Client: A tyrosine with a lysine beside it stands out at this site on our target, a carboxymuconolactone decarboxylase family protein.

The target is: MHANRPFIDKANPEIYKAAVTAAQTTRKAAVAAGLDVALIELVNSRVSQMNRCHTCLSIHVPAARKAGVDQLKLDILSAWRHAEIFSDVERSALLLAESLTDLSVPVDHEAVAAEVGQHLSTEQISAIEWVVTLINAFNRISIASNHPTVGGKQLAAMLAAGGGAPPSSGGSAAASGGGSTSGGSAGTRAAEG

The starting minibinder, 82 residues long, is: SNYEELERLVEELVEAVDDPGESEVRHIVMNNGSSLYEAPPSDYDKIRQELRKDVEDVVPDPEKVEEVVEKFNAIADFLESQ

Co-folded model of the target and the binder:
């Protein structure tokens, strides 16, 4: 029952706004380091899969596709370690993403840095790690805040039900997602409508 | 029907904020959109004011601010008219 539990974005709006600002700053830094929006959104999508954030998936998977990520890559993203279609740069970013997301698995971070450093500059590694940090935060913000699936039909159905209990089974909640907002300031305004 | 009109209004808002390079706007809009779901219509004026402020903080283009605000307010207006 949402009336009986706090939604952290609404309970602490200034904290939420600071997180949004951090995500915007992170995206700009990632683009300035030479990372494109497609790569940033691929990372956001994978982290959102790992954390099972339906809201962030409904934002970032379509954003990745519109930024130019091939649909097949998105369809098999969870199997990226086995899939030959991901580039060395994409694999490096995904390795960083998983290394900082599933903290229950011990990781030799020096070994990961050495591996990804073959394909990414130091600035790019740092920016990707910030992207990963922020999307992890926004996955949690969206889940804790009962955000819906972002889609026209799903969101309209939720709004039409009005003020009632959130859908218990369908995963229709309002959208949110951190780090993911660091996508594509480098010329992407011409992309999707 | 009323449901079809709401779908159309929501699709217009979603499309207005669907720029892959500006995902922050989507988060702001979804945060304030969930407020429309959670709150009674008597709170909608406050929600409208908050959305405008939040969009202005992250969107530099005033024409884009007005587009997003207009489409969000159309949804709020529709919900109030039920």

Consultant: Every structure and effect on binding here is a model's prediction, with no assay behind it. Each round edits the incumbent, the best binder so far.

Client: What about M30Y+D54S? Binder M30 rests against target V150 and L155, and D54 forms a salt bridge with target K17.

Consultant: The pair ranks worse, so the start remains the incumbent. The binder cannot be placed reliably, leaving no contacts to interpret and neither edit singled out.

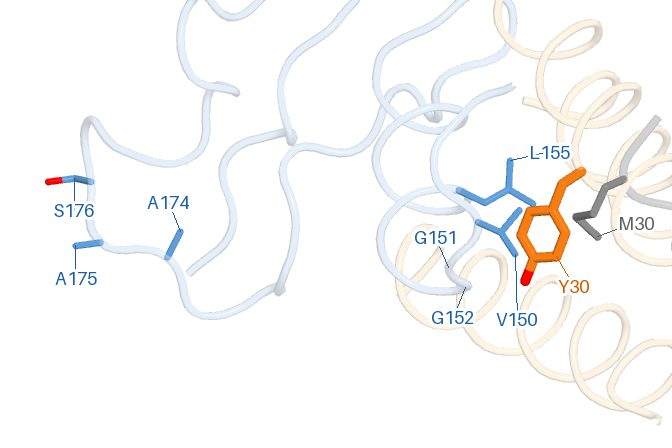
M30Y near target V150 and L155, with the old side chain gray, the new one orange and target residues blue. Dashes in these pictures mark polar contacts in a single prediction; the text follows the consensus of the predictions, so the two can differ.

Client: And N31Y? The asparagine hydrogen-bonds to target D9 and touches target Y16.

Consultant: A predicted gain, and the new incumbent. The tyrosine lies against target D9, K10, Y16 and K17, its backbone bonding to K10. The pose shifts: binder S35 also bonds to K10, while binder R26 loses a hydrogen bond and L79 a contact. The broad ring probably covers this patch more fully.

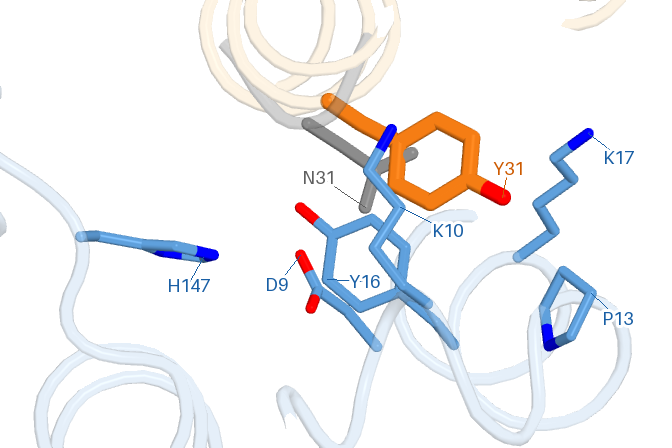
N31Y among target D9, K10, Y16 and K17.

Client: H27W+Y31R replaces that tyrosine and a histidine that touches target F138 and bonds through its backbone to target Y16.

Consultant: It comes out behind. Tryptophan reaches target Y16, I59 and H147. Arginine pairs with target D9 but sits near the like-charged K10. Repulsion and lost ring packing may contribute, though the two edits are not separated.

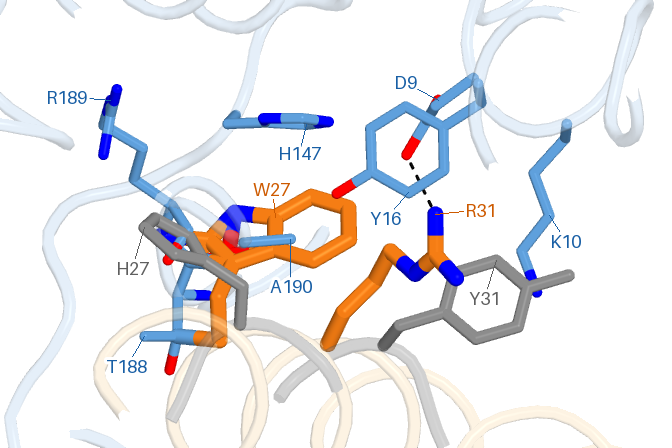
H27W+Y31R with target D9, K10, Y16 and H147.

Client: What happens with D18S, where the aspartate has a salt bridge to target K66?

Consultant: It is predicted to be tolerated, without displacing the incumbent. Serine still touches K66, suggesting the charge adds little.

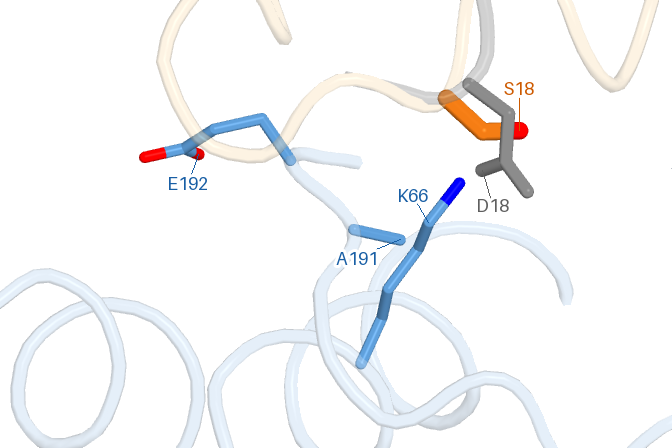
D18S beside target K66.

Client: And D54P? This aspartate leans on target K17 and pairs with its charge.

Consultant: A predicted loss. Proline keeps no lasting target contact, binder Y31 and E50 lose their hold on K17, and binder S35 loses target K10. Removing the charge could matter, as could proline's distortion of the third helix.

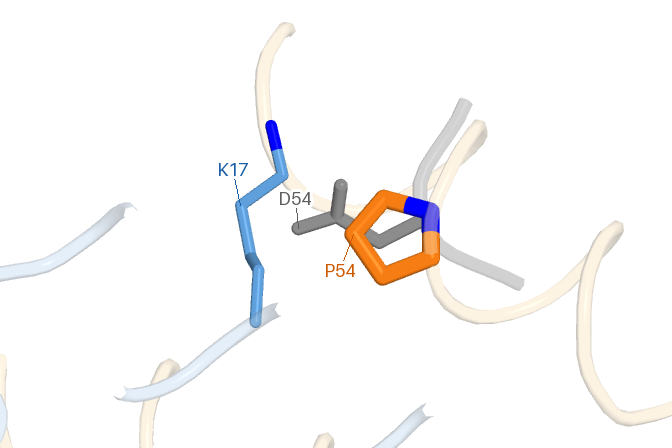
D54P near target K17.

Client: Take V58L, where the valine's backbone hydrogen-bonds to target Q24.

Consultant: It comes out ahead and is carried forward with N31Y. Leucine keeps that bond and adds packing against target V20 and Q24, probably because it reaches farther.

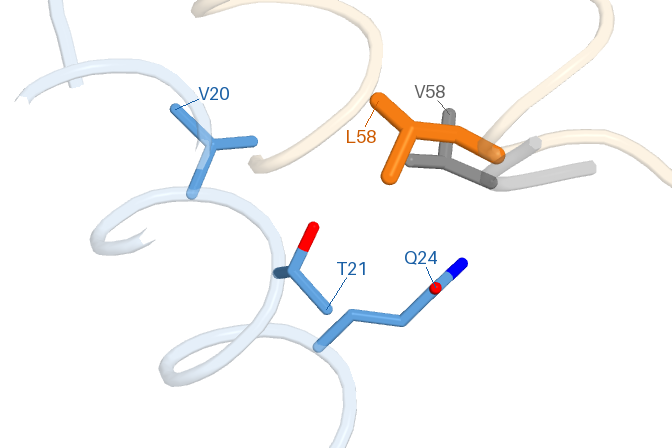
V58L with target V20, T21 and Q24.

Client: Does L58H change things at that contact with target V20 and Q24?

Consultant: The ranking is about level, so leucine stays. Histidine retains both contacts and bonds to target T21 as the pose shifts. Reach may count for more here than a purely hydrophobic side chain.

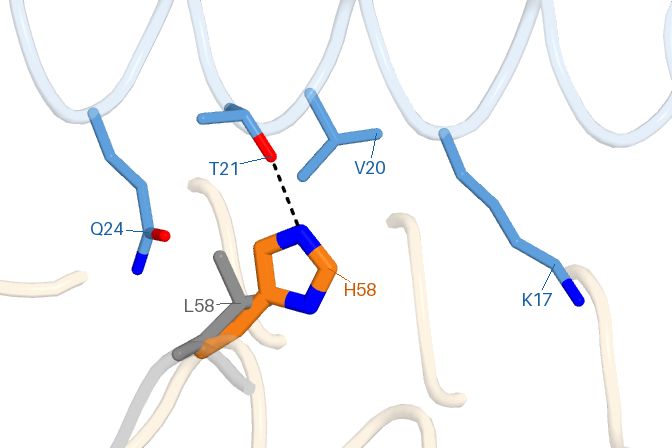
L58H with target V20, T21 and Q24.

Client: What of V14M+P20T? The valine only grazes target L155, and the proline sits against target K66 and A67.

Consultant: Together they rank better, and both join the incumbent. Methionine still only brushes L155, and threonine has no consistent partner, so their own contacts explain little. In the shifted pose, binder E22 bonds to target Q24 and forms salt bridges with target R27 and K28. The benefit may be indirect, and neither edit can take sole credit.

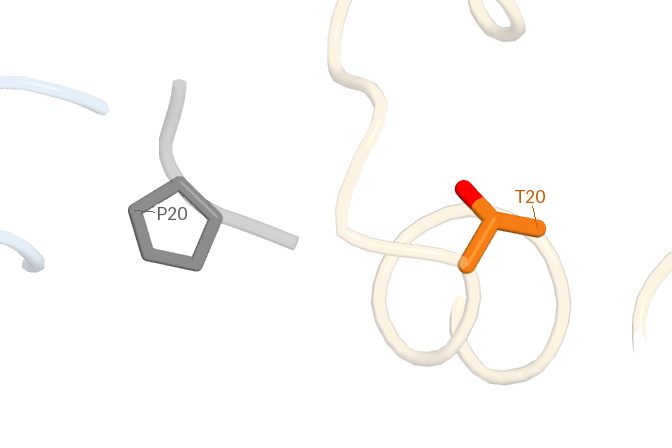
P20T, with the old binder laid onto the new pose and no target residue close enough to draw.

Client: And R26V+Y31G? The arginine touches target I59, while the tyrosine spans target D9, K10, Y16 and K17.

Consultant: That is a large predicted loss. Valine still meets I59, but glycine hardly reaches D9 and K10, and binder S35 loses its bond to K10. Removing the ring and putting flexible glycine in a helix are plausible causes, although R26V may share the blame.

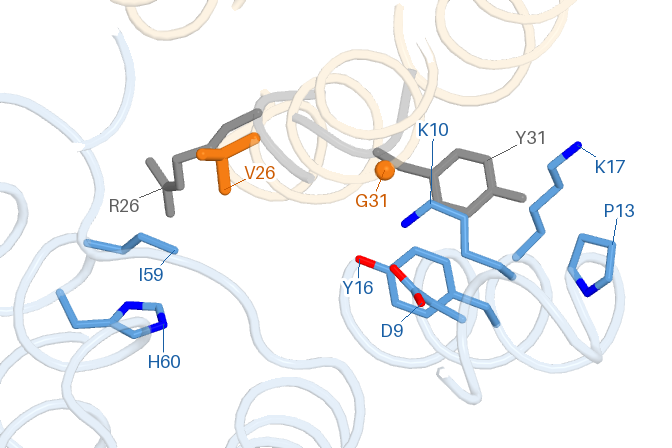
R26V+Y31G with target D9, K10, Y16, K17 and I59.

Client: Consider H27R+P60D. The histidine now touches target V20 and E192 and bonds to the backbone of target G193. The loop proline has no regular contact.

Consultant: The combination ranks worse. Arginine lies against target Y16, I59 and F138 and bonds to H60, while aspartate pairs with target K28. However, binder E22 loses target Q24 and K28, and binder D18 loses its salt bridge. The new contacts may not repay those given up.

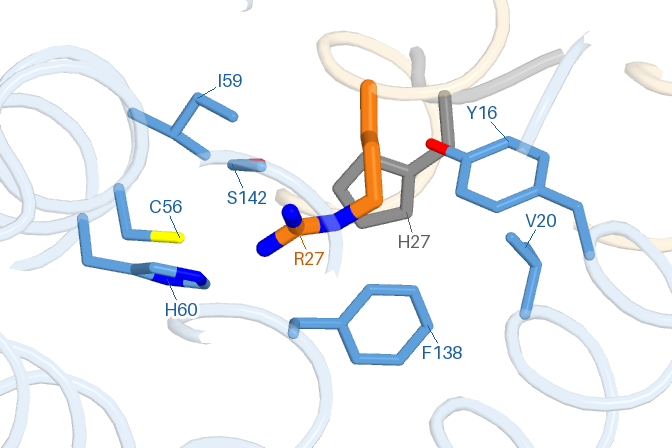
H27R among target Y16, I59, H60 and F138.

Client: What does H27R do alone, replacing the same histidine contacts?

Consultant: It is predicted to be damaging. Arginine again meets target I59, H60 and F138, while binder E22 and E24 each lose an interaction with target R27. A positive charge may fit poorly in this largely hydrophobic patch.

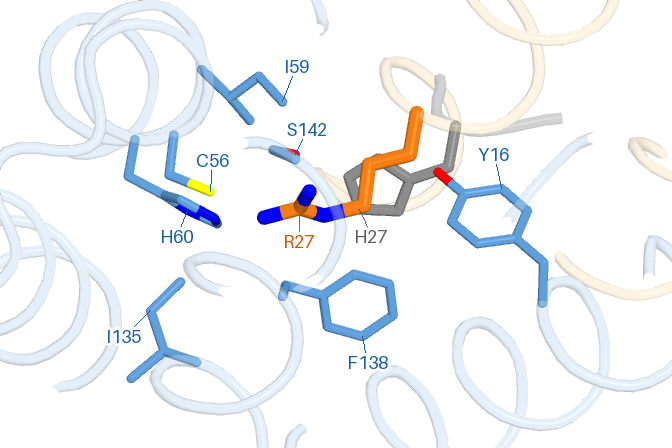
H27R near target I59, H60 and F138.

Client: And P60D alone, at that unengaged loop position?

Consultant: Essentially neutral, and not kept. Here aspartate finds no stable partner. This points to H27R as the source of the pair's loss.

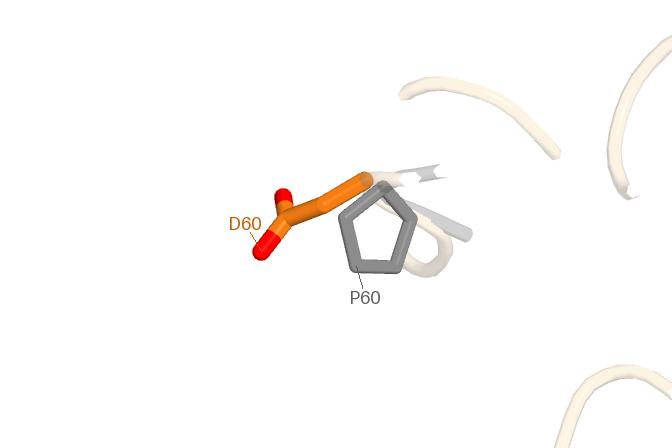
P60D, with no target residue near enough to draw.

Client: L6V shortens a leucine that lies against target A156, L159 and A160. How does it fare?

Consultant: It ranks about the same, and the incumbent stands. Valine touches the same residues, so a smaller hydrophobic group seems sufficient.

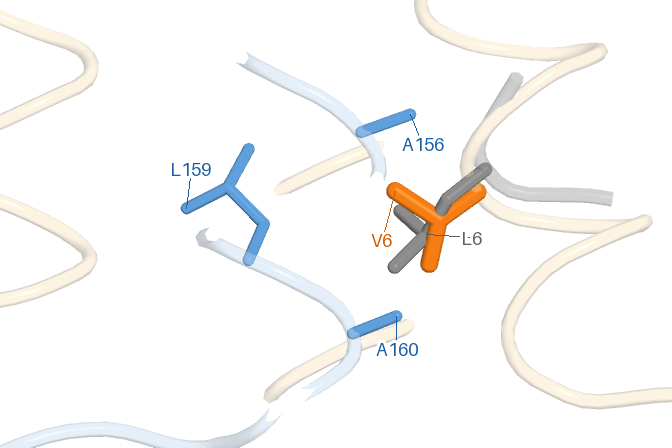
L6V against target A156, L159 and A160.

Client: V10L lengthens a binder side chain touching target L155 and A156.

Consultant: The prediction hardly moves, so valine stays. Leucine also reaches target L159, but extra contact on this face apparently adds little.

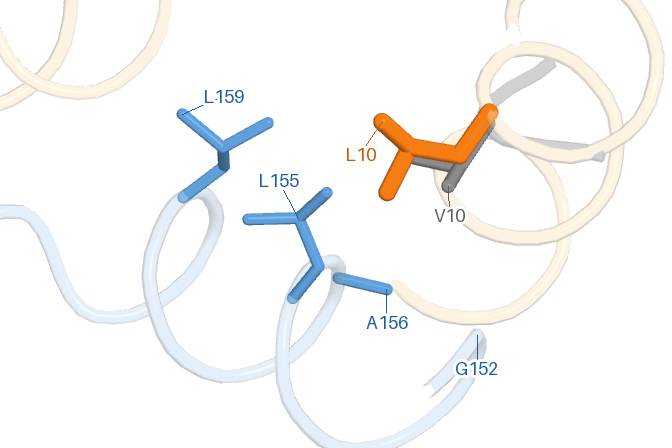
V10L beside target L155, A156 and L159.

Client: What about H27M, at the histidine contacting target V20, E192 and G193?

Consultant: It is predicted to be tolerated, though not adopted. Methionine settles against target V20 and F138. An uncharged, flexible chain may fit where arginine does not, and the histidine's hydrogen bond seems dispensable.

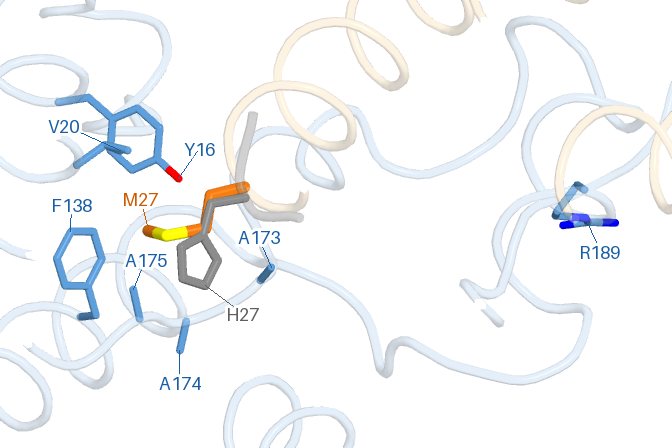
H27M with target Y16, V20 and F138.

Client: And P40S, at a loop proline with no persistent target contact?

Consultant: No appreciable change, so proline remains. Serine is equally unengaged, which probably explains the tie.

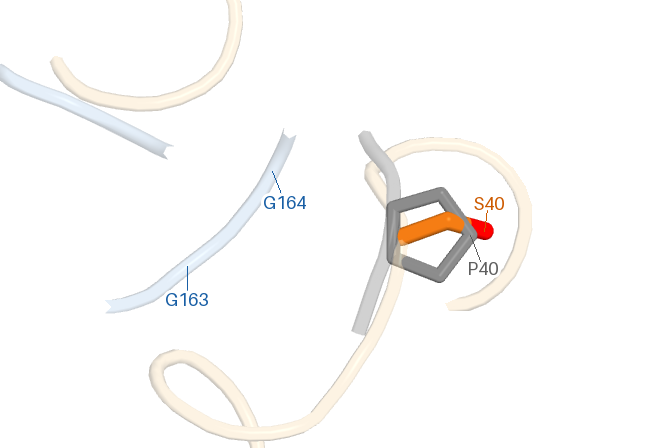
P40S near target G163 and G164.

Client: Which design ranks best overall?

Consultant: The one carrying V14M+P20T+N31Y+V58L. It ranks far better than the start, and its interface is predicted with confidence.

Its sequence is: SNYEELERLVEELMEAVDDTGESEVRHIVMYNGSSLYEAPPSDYDKIRQELRKDVEDLVPDPEKVEEVVEKFNAIADFLESQ

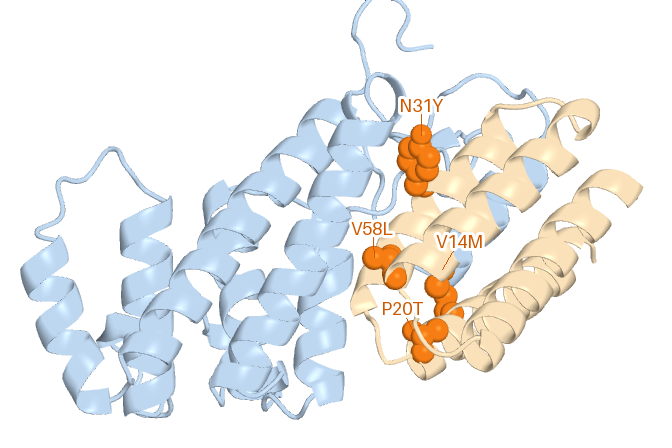
The whole final complex, with the target pale blue, the binder pale orange and side chains that differ from the start as orange spheres.

Client: So what does this target want from a binder?

Consultant: The predictions favor tyrosine at binder position 31, spread across target D9, K10, Y16 and K17. At 58 they favor enough length to reach target V20 and Q24, supplied by leucine or histidine. Binder M14 and T20 are favored as a pair, possibly through the pose they allow.

Acidic binder residues face the target's positive charges: E22 and E24 at R27, E38 at K10, and E50 and D54 at K17. Their individual worth is unsettled, and the charge on binder D18 appears optional. Binder positions 6 and 10 meet the target helix around L155 to A160 with either valine or leucine, while 27 accepts histidine or methionine.

The predictions argue against arginine at 27 and proline at 54. They also caution against giving up the ring at 31, although that evidence of loss comes from paired edits.